The target is an HTH lysR-type domain-containing protein from an unclassified Acinetobacter, possibly a single domain of it: MDRNLQFLAPLNGINEKRLRYFYTVMMFGSMRKAADILNIEQSAMSRQIQLFESELKINLFKRKGRHIIPTEAAYLVLEYFKENKNRENELFDSLT

The starting binder was a nanobody, numbered here sequentially along its chain: EVQLVESGGGLVQAGGSLRLSCVASGITLKNNALAWYRQPPGNERDWVATIYQDIIGYADSVKGRFTVSRDNAKNTLYLQMNSLEPEDTATYYCWDVTNNIWGQGTLVTVSS

Predicted structure:
Amino acid sequence: MDRNLQFLAPLNGINEKRLRYFYTVMMFGSMRKAADILNIEQSAMSRQIQLFESELKINLFKRKGRHIIPTEAAYLVLEYFKENKNRENELFDSLT
Amino acid sequence: EVQLVESGGGLVQAGGSLRLSCVASGITLKNNALAWYRQPPGNERDWVATIYQDIIGYADSVKGRFTVSRDNAKNTLYLQMNSLEPEDTATYYCWDVTNNIWGQGTLVTVSS
């Protein structure tokens, strides 16, 4: 198991809702914009990201004023999501 | 060999306009989450704009001045930059968020 992903393995699965919220923040570079896209309050988005960080026991974003800056861990989580989607696609291709 | 190549950067006077292009090869940009980021001298990369399907977002600092668009036939992402200010001086990067692939960057310098 990759050491950088080992801290994710003890969890009972990745929370899909919070992963989607995280991905939206990565796409749009802003908690406020991501919240608007998902039609929720910005405070709710921030809380969900904090819960996701707590579940993973890592910091995904640093805050500088109104800016957010992804950490190295955030890019690793993004790569995990991308690889997991690829494995799902391969499975479905094999079933057809 | 997947590549994103930005072009269109250069020196421009304040108030001027530039159009950046990001041409993809080895991948198709259609339906991907695509973003522009910029890195001002001595600073971290800042989000500028994102296009994903019909959803478009802009950083507050560029809203109303910059326009992101995509030409699927040319496999190209664009950033139209109007009313440029010296604070817009940065290296501009395109990012295919879906594939997590960055371009090499193109330098934009806005003089007063």

The site was mostly helical. Target Tyr23, Met27, Phe28, Tyr75 and Leu78 offered a hydrophobic surface, with Lys33 and Lys82 nearby. The binder met it with CDR loops and framework residues. All structures and binding outcomes here were computed, and none was measured. Each trial was compared with the baseline, the best design up to that point.

## Trial 1: position 50

The first mutation was p.Thr50Phe, in CDR2. Binder Thr50 lay against target Met27 and Phe28 and hydrogen-bonded to the Met27 backbone. The predicted call was sharply reduced binding, with no reliable pose. Phenylalanine cannot make that bond, and its ring was probably too large for the space.

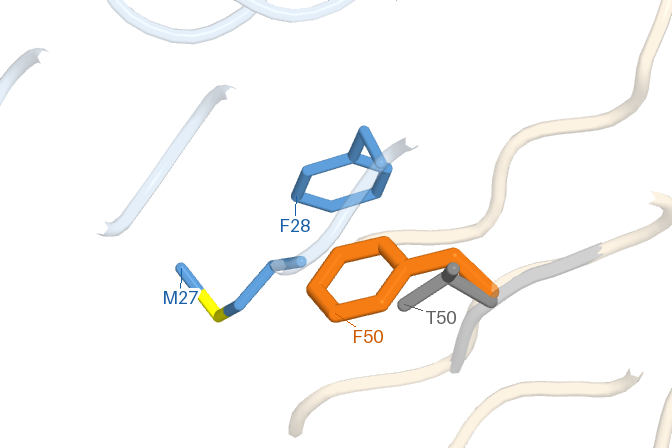
p.Thr50Phe overlaid on the earlier pose beside target Met27 and Phe28, with the old side chain gray, the new one orange and the target blue. Here and below, any dashes link polar atoms that lie close in one sampled model; the text counts only contacts that most of the models share.

## Trial 2: position 58

In CDR2, p.Tyr58Asp replaced a ring that only grazed target Lys33. It strengthened the predicted interaction and was carried forward. Asp58 also only grazed Lys33, while binder Thr98 gained a hydrogen bond to target Tyr23. A negative charge near the lysine may have helped, though no salt bridge formed.

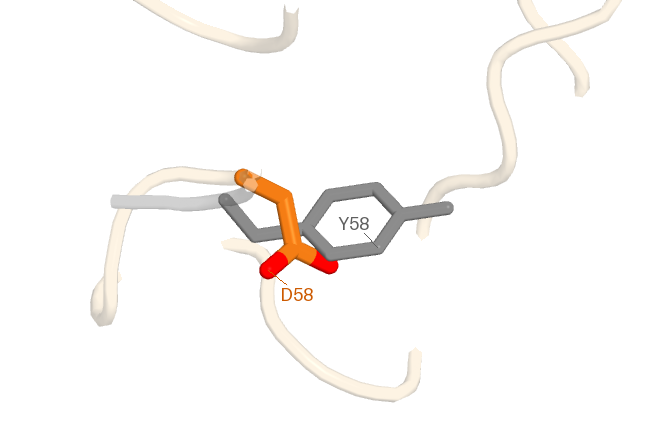
p.Tyr58Asp, with no target residue near enough to draw.

## Trial 3: position 100

The CDR3 mutation p.Asn100Leu removed an amide that touched target Leu78 and hydrogen-bonded to Glu79. The binder was predicted to grip more loosely than the baseline. Leu100 settled against target Tyr23 and Lys82, and binder Tyr37 gained a hydrogen bond to the target's Met26 backbone. These gains apparently did not cover the losses, which included the Glu79 bond, the Thr98 bond and a salt bridge from binder Asp60 to target Arg32.

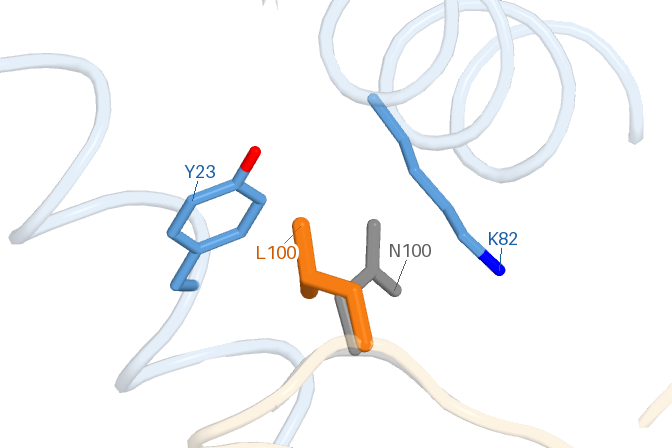
p.Asn100Leu near target Tyr23 and Lys82, with the old binder overlaid on the new pose.

## Trial 4: position 52

Binder Tyr52, in CDR2, rested against target Met27. In this binder, p.Tyr52Leu greatly reduced predicted binding, and no convincing complex emerged. Leucine may have been a poor substitute for a flat ring beside the methionine.

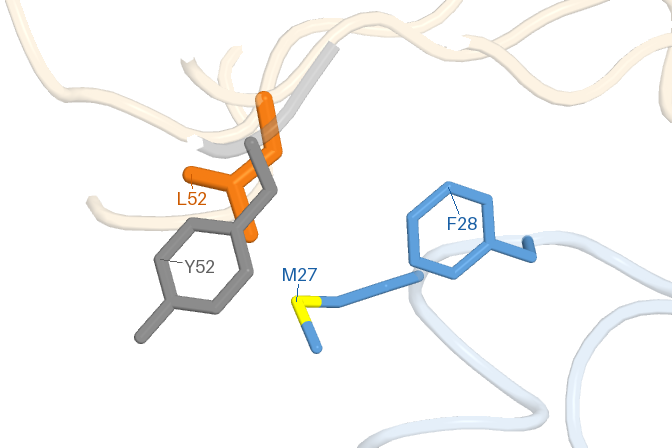
p.Tyr52Leu with target Met27 and Phe28.

## Trial 5: position 58

Next, p.Asp58Gly removed the side chain at the fringe of target Lys33. The variant was predicted to bind far more loosely and had no dependable pose. So faint a contact hardly explains this, although lost charge or a more flexible backbone could.

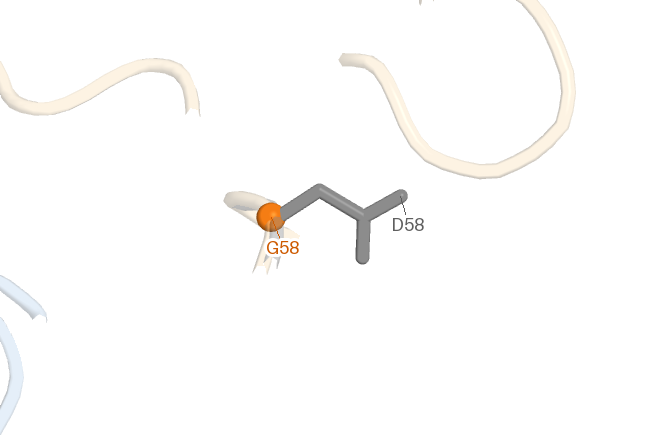
p.Asp58Gly overlaid on the earlier pose, with no target residue in drawing range.

## Trial 6: positions 54 and 57

The pair p.Asp54Thr/p.Gly57Glu altered CDR2, where Asp54 had no steady target contact and Gly57 brushed target Phe28. The predicted grip was much looser than before. The pose was uncertain, and the trial could not separate the two mutations' effects.

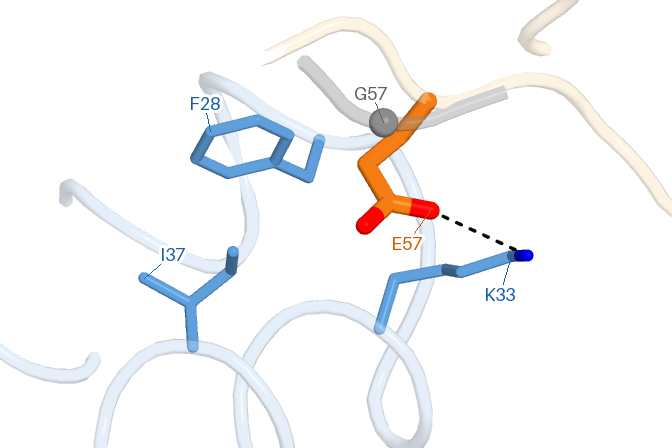
p.Gly57Glu with target Phe28, Lys33 and Ile37.

## Trial 7: positions 33 and 52

With p.Ala33Ile/p.Tyr52Leu, a CDR1 and a CDR2 residue changed, both of which touched target Met27. The prediction was a steep drop in binding, without a trustworthy pose. Since p.Tyr52Leu had done that alone, little could be learned about Ile33, except that it offered no rescue.

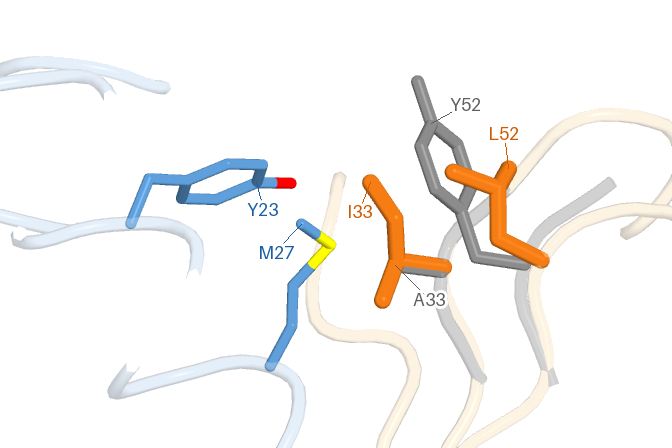
p.Ala33Ile/p.Tyr52Leu overlaid on the earlier pose near target Tyr23 and Met27.

## Trial 8: position 56

Binder Ile56, in CDR2, made only glancing contact with target Phe28. Introducing p.Ile56Trp weakened the modelled interaction. The tryptophan merely skimmed Phe28 and Lys33, suggesting that its bulk found no pocket. Binder Lys63 no longer sat close to the like charge of target Lys33, but any relief was evidently insufficient.

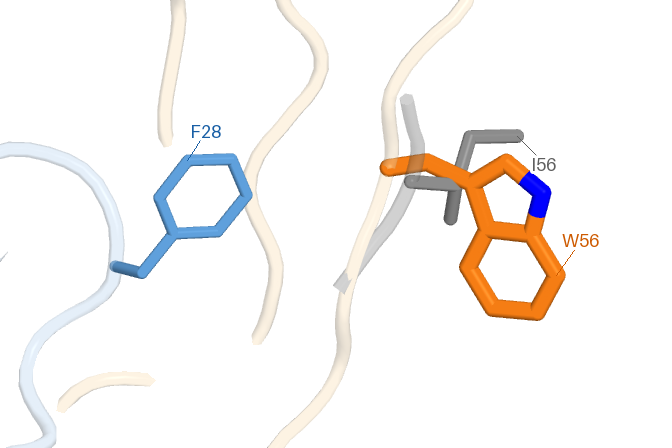
p.Ile56Trp beside target Phe28.

## Trial 9: position 99

In CDR3, p.Asn99Tyr changed a residue that made a backbone hydrogen bond with target Lys82. The binder was expected to hold on far more loosely than the baseline. That bond survived, so the contacts did not explain the loss.

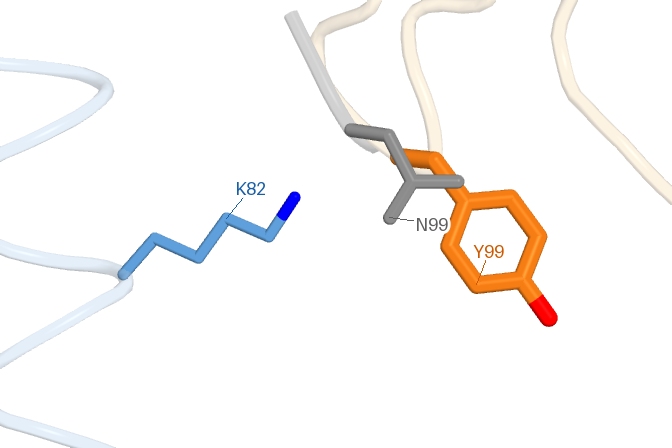
p.Asn99Tyr beside target Lys82.

## Trial 10: positions 58 and 97

The combination p.Asp58Tyr/p.Val97Ile restored the original tyrosine near target Lys33 and enlarged a CDR3 valine that touched target Tyr23 and Met27. Together they cut predicted binding heavily. Tyr58 made no steady contact, Ile97 kept Met27 but traded Tyr23 for Leu78, and binder Thr98 lost its bond to Tyr23. Undoing trial 2 probably contributed, leaving the effect of Ile97 unresolved.

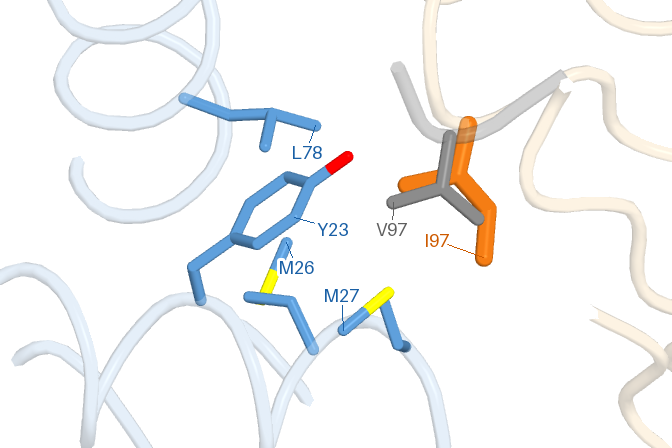
p.Val97Ile among target Tyr23, Met26, Met27 and Leu78.

## Trial 11: position 100

Binder Asn100 still touched target Leu78 and bonded to Glu79 when p.Asn100Trp was tried. This variant was modelled as binding much more loosely, with no credible pose. The indole may have been too bulky to fit against that helix.

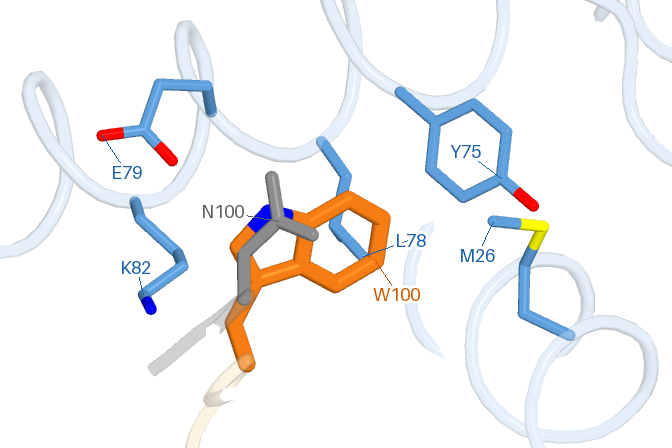
p.Asn100Trp near target Tyr75, Leu78, Glu79 and Lys82.

## Trial 12: positions 32 and 57

In p.Asn32Asp/p.Gly57Glu, a CDR1 residue without steady target contact changed along with the glycine that brushed target Phe28. The predicted grip was tighter than before, and both mutations joined the baseline.

Asp32 still had no steady partner, whereas Glu57 lay against target Phe28 and Lys33 and formed a salt bridge with the lysine. Binder Tyr37 and Arg45 gained hydrogen bonds to target Met26 and Tyr75, respectively, while the Asp60 bridge was among the contacts lost. Glutamate seemed suited to reaching past a ring to a positive charge, but neither mutation was isolated here. The contrast with trial 6 suggested that its partner mutation mattered.

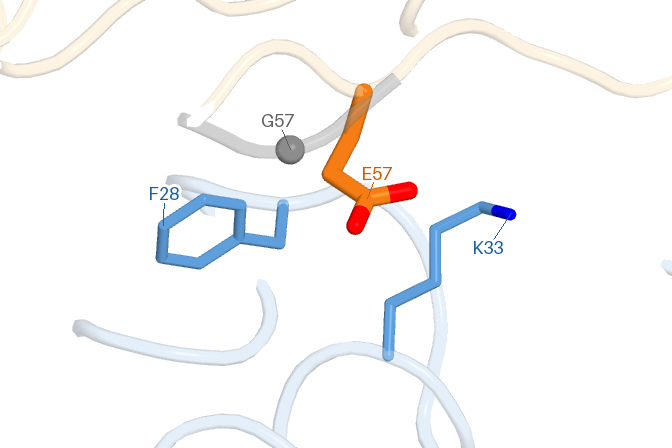
p.Gly57Glu with target Phe28 and Lys33.

## Trial 13: position 100

On this baseline, p.Asn100Leu was tried again. Binder Asn100 now hydrogen-bonded to target Glu79, touched Lys82 and made a backbone bond with it. The prediction was enhanced binding, and the mutation was kept.

Leu100 retained that backbone bond and nestled against target Tyr23, Phe81 and Lys82. Binder Thr98 gained a backbone bond with target Lys85, while binder Tyr52 and Ile55 lost touch with Met27 and Phe28, respectively. Unlike in trial 3, the leucine reached Phe81, so its value probably depended on how the rest of the binder positioned it.

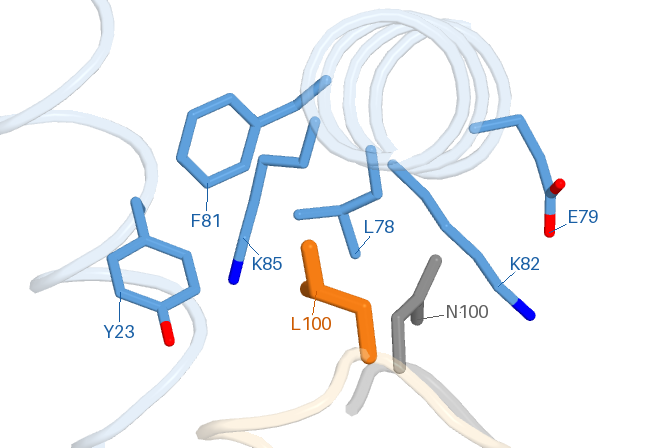
p.Asn100Leu with target Tyr23, Leu78, Glu79, Phe81, Lys82 and Lys85.

## Trial 14: position 57

Binder Glu57 still lay against target Phe28 and Lys33, though without the salt bridge. Reverting it with p.Glu57Gly greatly weakened the computed interaction. Glycine scarcely reached Lys33, binder Trp47 lost contact with that lysine, and the Thr98 bond to Lys85 disappeared. This isolated Glu57 as important in this baseline, plausibly for its reach as well as its charge.

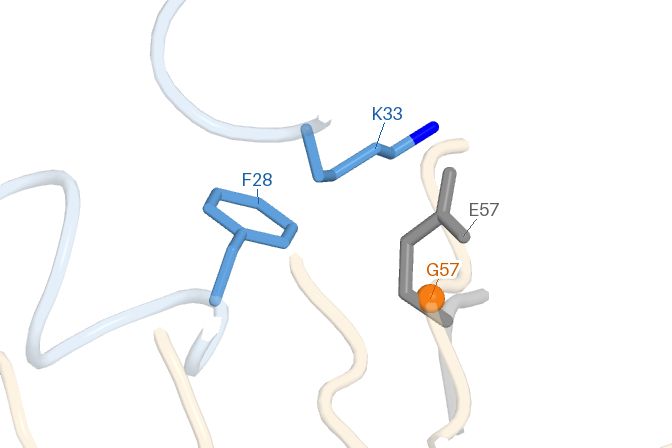
p.Glu57Gly with target Phe28 and Lys33.

## Trial 15: position 98

In CDR3, p.Thr98Tyr replaced the residue making a backbone bond with target Lys85. The binder's predicted hold was far looser than the baseline's. The bond vanished and Tyr98 only brushed target Tyr23, although binder Tyr52 gained contact with target Phe28. The larger side chain may have displaced the loop.

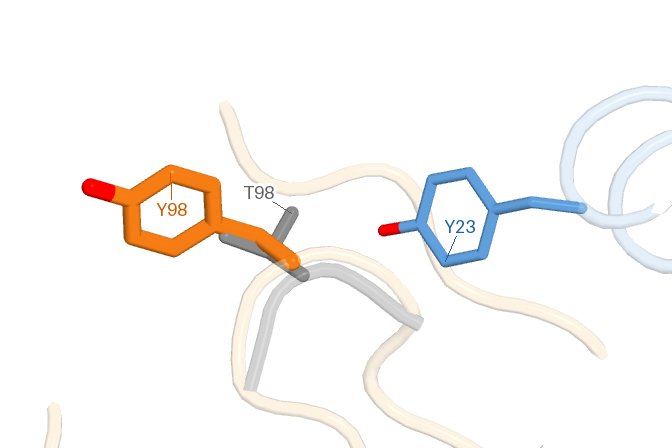
p.Thr98Tyr beside target Tyr23.

## Trial 16: position 50

Binder Thr50 still touched target Met27 and Phe28 and bonded to the Met27 backbone. Here p.Thr50Tyr drastically reduced predicted binding, leaving no reliable pose. Tyrosine has a hydroxyl, but far from where threonine holds it. As with phenylalanine, the ring was probably too big.

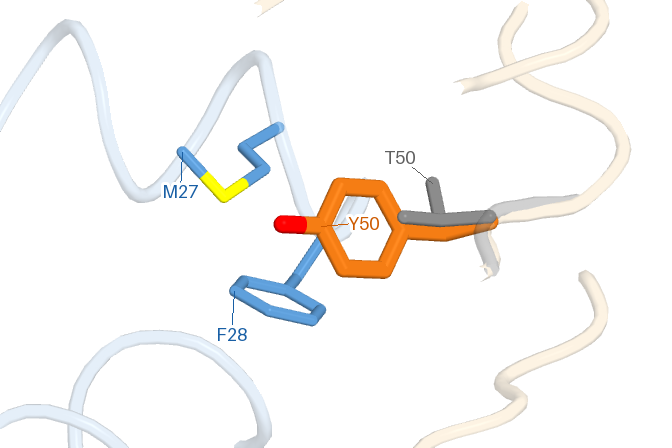
p.Thr50Tyr overlaid on the earlier pose beside target Met27 and Phe28.

## What the target wants

The best design came from trial 13 and carried p.Asn32Asp/p.Gly57Glu/p.Tyr58Asp/p.Asn100Leu. It had a confidently modelled interface and was predicted to bind far better than the start.

Its sequence was: EVQLVESGGGLVQAGGSLRLSCVASGITLKNDALAWYRQPPGNERDWVATIYQDIIEDADSVKGRFTVSRDNAKNTLYLQMNSLEPEDTATYYCWDVTNLIWGQGTLVTVSS

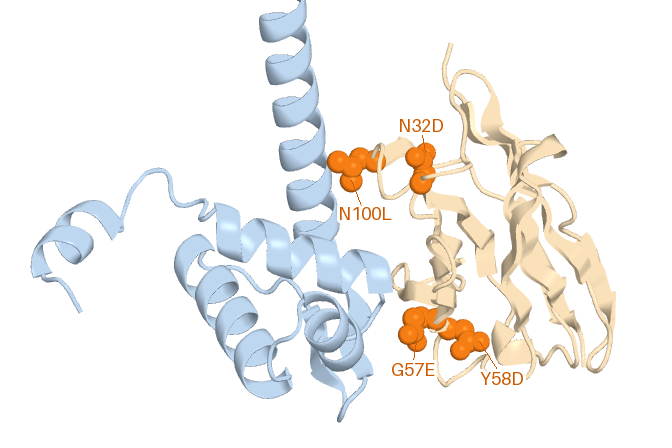
The final complex, with the target pale blue, the binder pale orange and side chains differing from the start as orange spheres.

The predictions favor a binder that covers the hydrophobic surface around target Met27 and Phe28, using small Ala33 and Thr50 alongside aromatic Trp47. Binder Tyr37, Trp95, Val97 and Trp102 extend that cover across target Tyr23, Met26, Tyr75 and Leu78, though most were never varied.

Near target Lys33, the predictions favor acidic residues: a long glutamate at binder position 57 and aspartate at 58. At 100 they favor leucine, provided it can reach target Phe81 as well as Tyr23. Asp32 was never tested alone.

They disfavor aromatic replacements at binder positions 50, 56, 98, 99 and 100, and glycine at 57 or 58. Leucine at 52 also fared badly, although Tyr52 later lost its Met27 contact.